The target is a putative Crp/Fnr family transcriptional regulator from Methylovorus: MYSDLIHLGGADKYVDEVLEIINSIKLLDDFSADEVRYLCAYMQCYAAPRDYSLLVEGTGGDYLLLILSGGVDVYKNDASAEGRHMVARLGIGDTIGEMSLIDGFPRSATCITTHPTDFAVFSRASMQELLVNMPKLGNKILIKLLQLMTERLRDTSNRYPDGAFFSLV

The starting design is a 75-residue minibinder: SELEREAEDVMAELERHIRNVAADYRANEEMLREQGDTDEVRRKIRATQLKDTKKALELLPKLTSVMRKVFKALQ

Co-folded model of the target and the binder:
């Protein structure tokens, strides 16, 4: 897991930094300082250079990433698999990789840094431990994930005027 | 289309659950305020949290299944 990147250590070393940007982190924006501290104990932080592939479409992975600084462009392979197109641009406070964390299926998109990017990793194993050890906090995260992903699906639906159903931004 | 209907059904179910969880949170807060932090109150709150967690764990894979179908349609 990101063994070629600088490992910044456990996110519990950076709680104050997370709290400074908490309003940008929709997943955590209604969490107390104590709740953030508890969550940070379950995450590891890394630093990536620009143009680094954080996630690659079609590969496995059972973790999500929270962007703490920098930025990421999200790409989907074209149907021919010879090209790709950008479907989103993400920044501080955004998350990537939620679907594979939840369902274990391969990554649905490729995510490439646009700047030097620091990020925190939250794994399925950490989510399972959290649900056992701190069920109130674990439930709160599950509901926030539901809210954010439902909003993302609805926003995709609304961006295309023909009432179609789909496309990603 | 059939995928649009599936997505709308899943989103409606999820939005209902989110509202139910918000109501449960407010009811639990009121129970603590009115009755205090007793063993009986803690048991009731824990039971509600477990119910809400179980429902969320059921709904999340339904949501990701629909989202993956949507992402596939973008190719």
């Amino acid at each position: 897991m990101y063994s070629d990147l600088i490992h910044l250590g456990g996110a519990d070393k950076y709680v104050d930094e997370v709290l400074e940007i908490i309003n940008s982190i929709k997943l955590l924006d209604d969490f107390s300082a104590d709740e953030v501290r508890y969550l940070c104990a379950y995450m590891q932080c890394y630093a990536a250079p620009r143009d680094y592939s954080l996630l690659v479409e079609g590969t496995g992975g059972d973790y999500l990433l929270l962007i703490l600084s920098g930025g990421v462009d999200v790409y989907k392979n074209d149907a021919s698999a010879e090209g790709r197109h950008m479907v989103a641009r993400l920044g501080i406070g955004d998350t990537i990789g939620e679907m594979s964390l939840i369902d274990g299926f391969p990554r649905s998109a490729t995510c490439i840094t646009t700047h030097p990017t620091d990020f925190a990793v939250f794994s399925r194993a950490s989510m399972q431990e959290l649900l056992v050890n701190m069920p109130k906090l674990g439930n709160k995260i599950l509901i926030k994930l539901l809210q954010l992903m439902t909003e993302r699906l609805r926003d995709t639906s609304n961006r295309y005027p023909d009432g179609a159903f789909f496309s990603l931004v | 289309s059939e995928l649009e209907r599936e997505a709308e059904d899943v989103m409606a179910e999820l939005e209902r659950h989110i509202r139910n969880v918000a109501a449960d949170y407010r009811a639990n807060e009121e129970m603590l305020r009115e009755q205090g932090d007793t063993d009986e109150v803690r048991r009731k709150i824990r039971a509600t949290q477990l119910k809400d967690t179980k429902k969320a764990l059921e709904l999340l894979p339904k949501l990701t299944s629909v989202m993956r179908k949507v992402f596939k349609a973008l190719q």

The site is mostly helical. One stretch of the target presents the nonpolar side chains of L142, I143, L146, M149 and L153, with N139 toward one end and R154 toward the other. Beside it lie target M99, I102, D103 and F105, and farther out the strand residue K76. The binder lays two helices across this surface.

All structures and binding outcomes described here are computed rather than measured. Each step makes one substitution in the baseline, the best design so far.

## Step 1: Q75M

The binder's C-terminal residue, Q75, rests against target K76 and A79. The predicted effect of Q75M on binding is neutral. Methionine keeps the contact with K76 and gives up A79, which suggests that neither that lost contact nor the glutamine amide contributes much. Q75 stays.

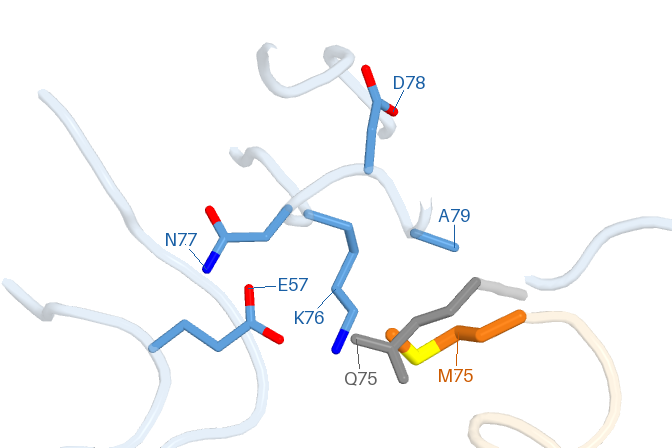
Q75M near target K76 and A79, with the old side chain in gray, the new one in orange and target residues in blue. Here and below, any dashes link polar atoms that lie close in one sampled model; the text goes by what most predictions agree on, which may be fewer bonds.

## Step 2: R68G

On binder helix 2, R68 forms a salt bridge with target D103, lies against M99 and F105, and hydrogen-bonds to S100 and the backbone of F105 and P106. With R68G in place, the target is predicted to be engaged far more weakly than by the baseline.

Glycine only grazes M99 and F105, and a new contact between binder Y25 and target K136 does not compensate. The likely cost is the loss of arginine's charge, reach and hydrogen-bond donors, and glycine may also loosen the helix. R68 is retained.

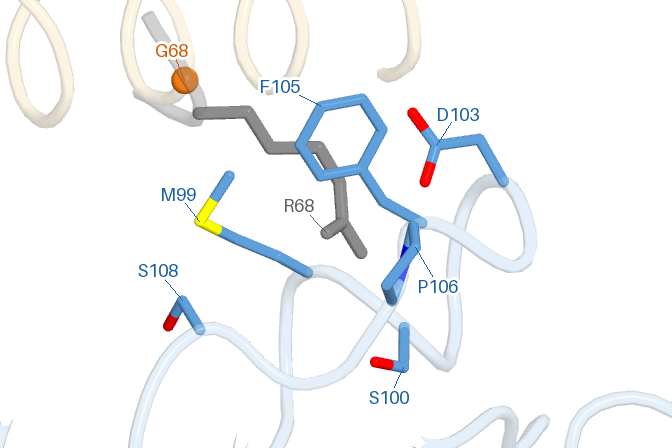
R68G beside target M99, S100, D103, F105 and P106.

## Step 3: L63F

Binder L63, also on helix 2, contacts target M149. Versus the baseline, L63F is predicted to bind worse. The ring reaches target T150 and L153 as well as M149, and other contacts shift, with binder L3 moving from target F166 to F165. The added contacts do not explain the decline, though a bulky ring may disturb how the helices sit. Leucine stays.

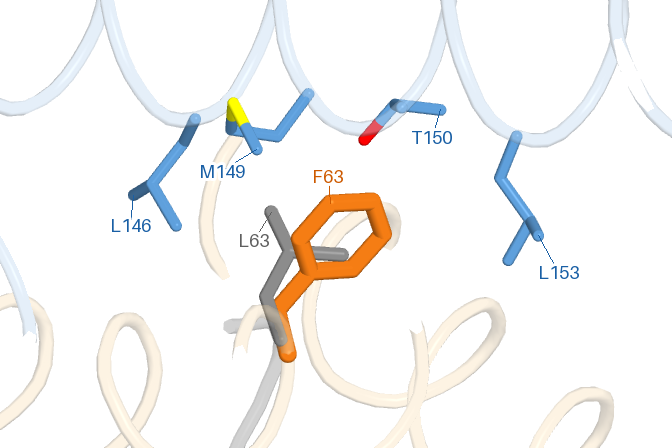
L63F among target L146, M149, T150 and L153.

## Step 4: A73E

Near the end of binder helix 2, A73 touches target F166. Swap in A73E and the design is expected to bind much like the baseline. The glutamate finds no lasting partner, while binder M67 picks up target L168 and binder F71 trades M99 for K76 and F165. The alanine contact appears dispensable, but the substitution is not carried forward.

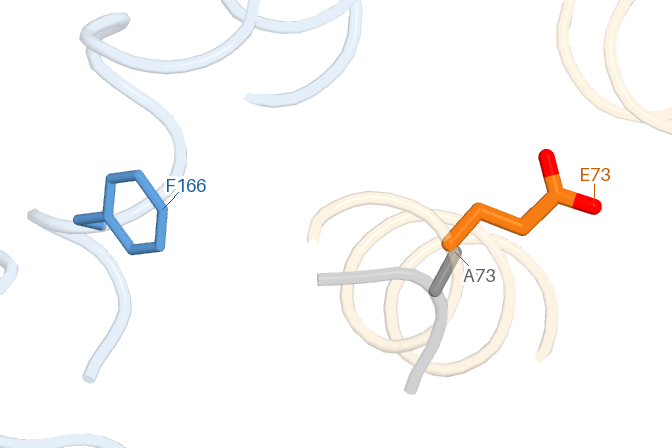
A73E next to target F166.

## Step 5: L60V

Binder L60 extends from helix 2 to target I102 and L146. For L60V, the prediction is weakened binding relative to the baseline. Valine meets both residues still, so the identity of its partners does not account for the loss. Being shorter, it probably fills the space less well, and binder L3 also loses its contact with target F166. L60 is kept.

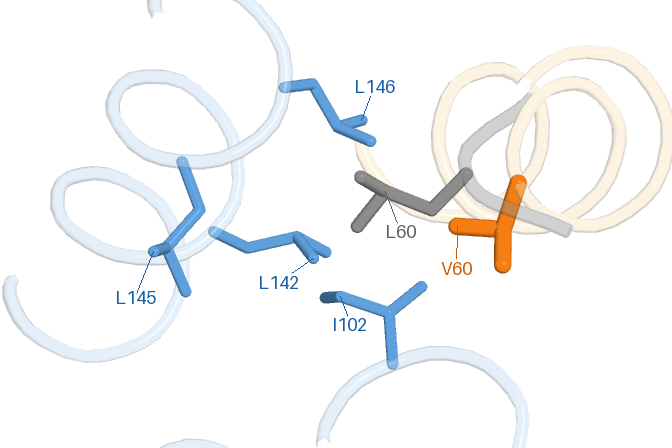
L60V with target I102, L142, L145 and L146.

## Step 6: F71E

The ring of binder F71, late in helix 2, lies against target M99 and S108. The computed effect of F71E on binding is favorable. Glutamate forms a salt bridge with target K76. Elsewhere, binder L60 gains target L145 and binder L74 gains F165, while binder R68 loses its hydrogen bond to S100.

At this edge of the site, pairing with a lysine plausibly offers more than the aromatic contact does. F71E enters the baseline.

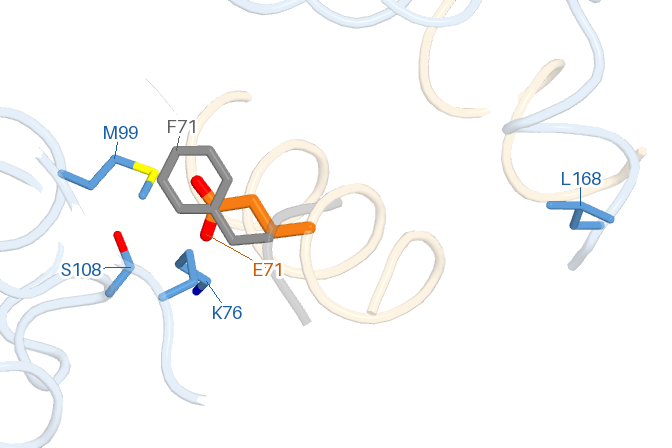
F71E near target K76, M99 and S108.

## Step 7: L74V

At the tip of binder helix 2, L74 now touches target Y160 and F165. With L74V in place, the modelled binder engages the target about as well as the baseline does. Valine holds on to F165 and exchanges Y160 for A164, so a smaller nonpolar group seems sufficient here. The baseline keeps L74.

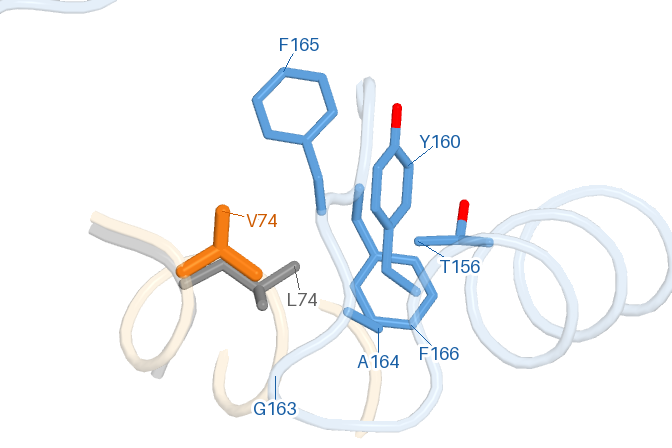
L74V beside target Y160, A164 and F165.

## Step 8: A56S

Binder A56, on helix 2, sits against target L142. Versus the baseline, A56S is predicted to bind better. Serine keeps that contact and shows no new partner in this comparison, leaving the gain unexplained. One possibility is that a small hydroxyl-bearing side chain suits the nearby amide of target N139. A56S is carried forward.

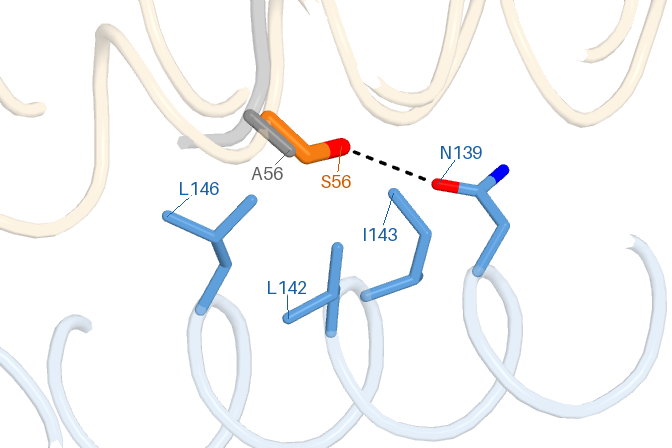
A56S with target N139, L142, I143 and L146.

## Step 9: L14I

On binder helix 1, L14 meets target L146. Swap in L14I and the design becomes a stronger binder in the prediction. Isoleucine touches the same residue, so the contacts give no clear reason. Its branch lies closer to the backbone, which may fit L146 or the neighboring binder helix more snugly. L14I joins F71E and A56S in the baseline.

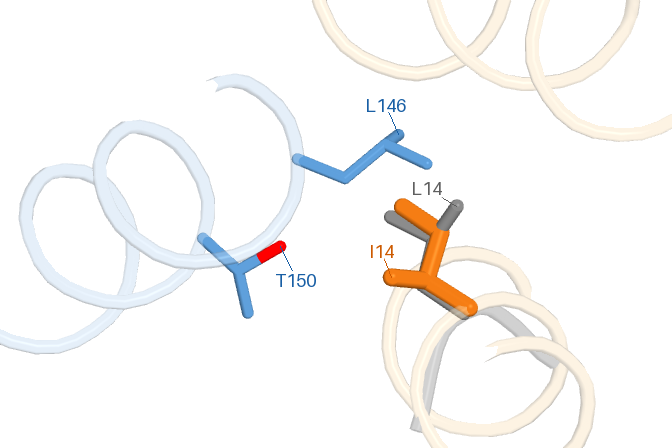
L14I near target L146 and T150.

## Step 10: L57W

Binder L57, on helix 2, contacts target L131 and L142. For L57W, predicted binding is essentially unchanged. Tryptophan keeps L142 and reaches R124 and M127 in place of L131. Binder Q49, L50 and T53 gain contacts with target P135, while binder V21 parts from I143. These gains and losses may cancel, and L57 stays.

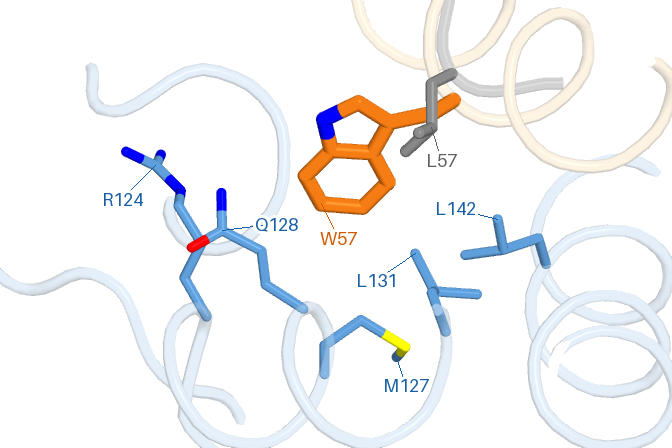
L57W among target R124, M127, L131 and L142.

## Step 11: T64V

From binder helix 2, T64 nestles against target M99, I102 and D103 and hydrogen-bonds to D103. The modelled effect of T64V on binding is neutral. Valine, similar in shape, keeps those neighbors without the hydrogen bond, and binder P61 gains a contact with I102. Shape therefore seems to matter more than the hydroxyl. T64 is retained.

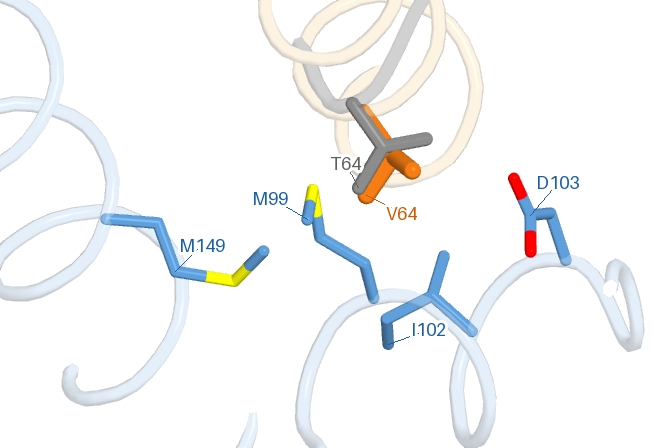
T64V beside target M99, I102 and D103.

## Step 12: Y25F

Binder Y25, on helix 1, leans on target K136. With Y25F in place, the target is expected to be engaged about as well as before. The ring still meets K136, suggesting that the tyrosine hydroxyl adds little. A hydrogen bond between binder S56 and target N139, present in the current baseline, disappears without evident cost. Y25 stays.

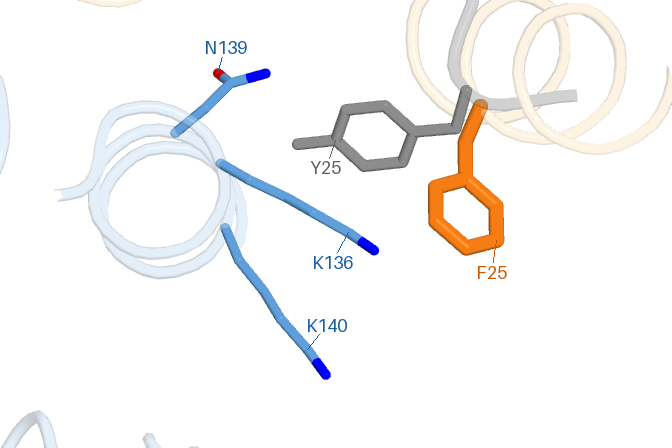
Y25F near target K136, N139 and K140.

## Step 13: E15Y

On binder helix 1, E15 forms a salt bridge with target R154. Versus the baseline, E15Y is computed to bind about equally well. Tyrosine hydrogen-bonds to R154 and lies against target T150, which together may make up for the lost charge pair. The baseline keeps E15.

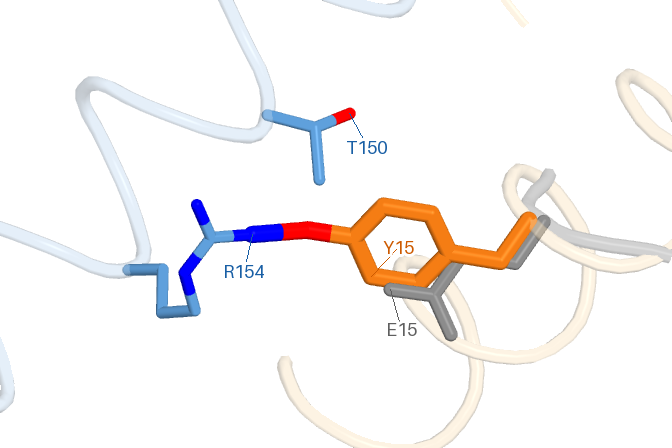
E15Y with target T150 and R154.

## Step 14: M11D

Binder M11, a turn earlier on helix 1, touches target T150, L153 and R154. Swap in M11D and predicted binding ends up close to that of the baseline. Aspartate replaces the packing with a salt bridge to R154, while binder I14 picks up T150. Charge pairing apparently offsets the lost nonpolar surface. M11 remains.

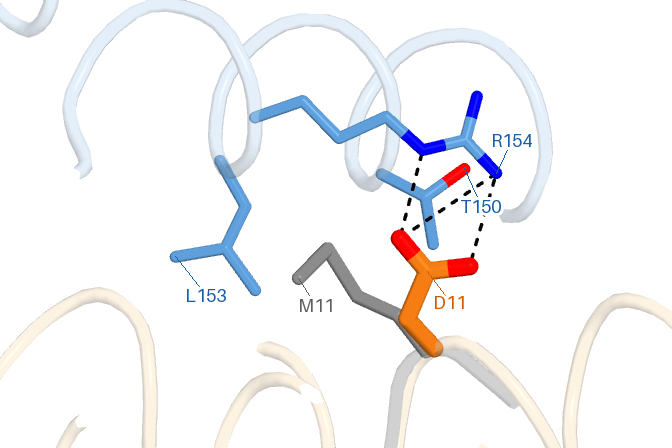
M11D beside target T150, L153 and R154.

## Step 15: Q49E

Binder Q49, on helix 2, only brushes target P135 and K136. The prediction for Q49E is binding on a par with the baseline. Glutamate makes a glancing contact with K136 and no salt bridge, so an opposite charge in the vicinity seems insufficient to help. Q49 is kept.

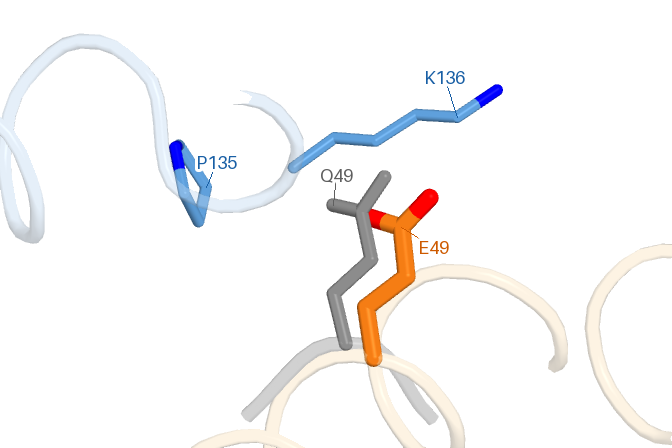
Q49E near target P135 and K136.

## Step 16: M11E

Binder M11, still against target T150, L153 and R154, is now replaced by a longer acid than aspartate. The predicted effect of M11E on binding is neutral. Glutamate retains T150 and L153 while forming a salt bridge with R154, and binder V66 gains a contact with L153. As with aspartate, the ion pair may only repay the cost of putting a charged group where methionine sits. The baseline is unchanged.

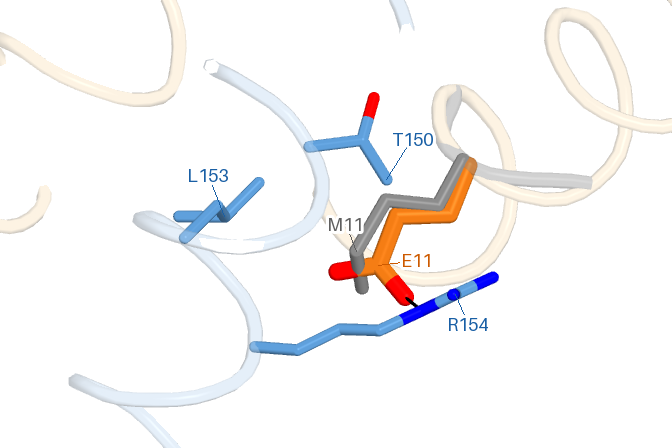
M11E with target T150, L153 and R154.

## Step 17: R46K

Binder R46, early in helix 2, makes only faint contact with target V132 and P135. With R46K in place, the target is engaged about as well as by the baseline, according to the prediction. Lysine has no persistent partner, and farther along the helix binder V70 gains target F165. The position is probably too peripheral for this conservative exchange to matter. R46 stays.

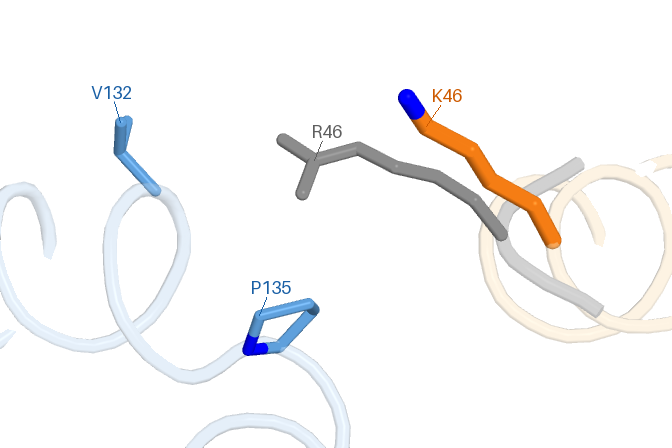
R46K near target V132 and P135.

## The resulting design

The best design combines L14I, A56S and F71E: SELEREAEDVMAEIERHIRNVAADYRANEEMLREQGDTDEVRRKIRATQLKDTKKSLELLPKLTSVMRKVEKALQ

It is predicted to bind far better than the starting design, and its interface is modelled with confidence.

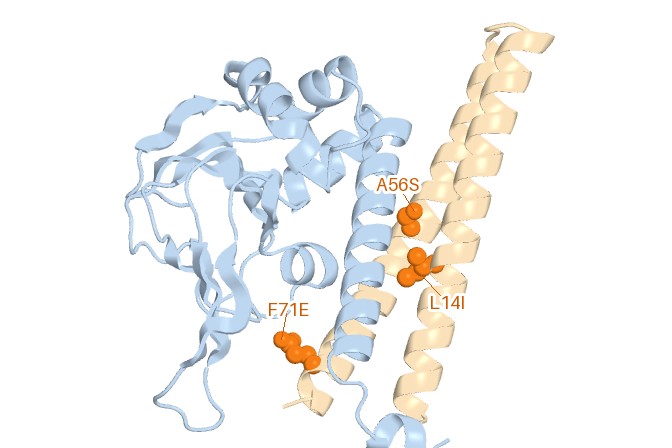
The whole final complex, with the target in pale blue, the binder in pale orange and the side chains changed by L14I, A56S and F71E as orange spheres.

## What this target wants from a binder

The predictions favor a closely fitted nonpolar core over the target surface from L142 to L153 and the adjoining M99 and I102. Binder I14, I18, V21, L57, L60, L63, M67 and V70 supply it, although not all are probed by substitution. Shape appears to count for more than size: isoleucine is preferred to leucine at 14, while leucine is preferred to valine at 60 and to phenylalanine at 63.

Around that core, the predictions favor polar side chains placed against specific partners. These are arginine at binder position 68 for target D103 and the F105 loop, glutamate at 71 for target K76, and serine at 56. The serine hydrogen-bonds to target N139 in the final model, though that bond is not established as the source of its benefit.

Binder positions 11 and 15 accept several ways of meeting target R154, and position 64 takes threonine or valine. The substitutions tried at 25, 46, 49, 57, 73, 74 and 75 make little predicted difference. The changes to avoid are shortening L60 to valine, enlarging L63 to phenylalanine and, above all, removing the side chain of R68.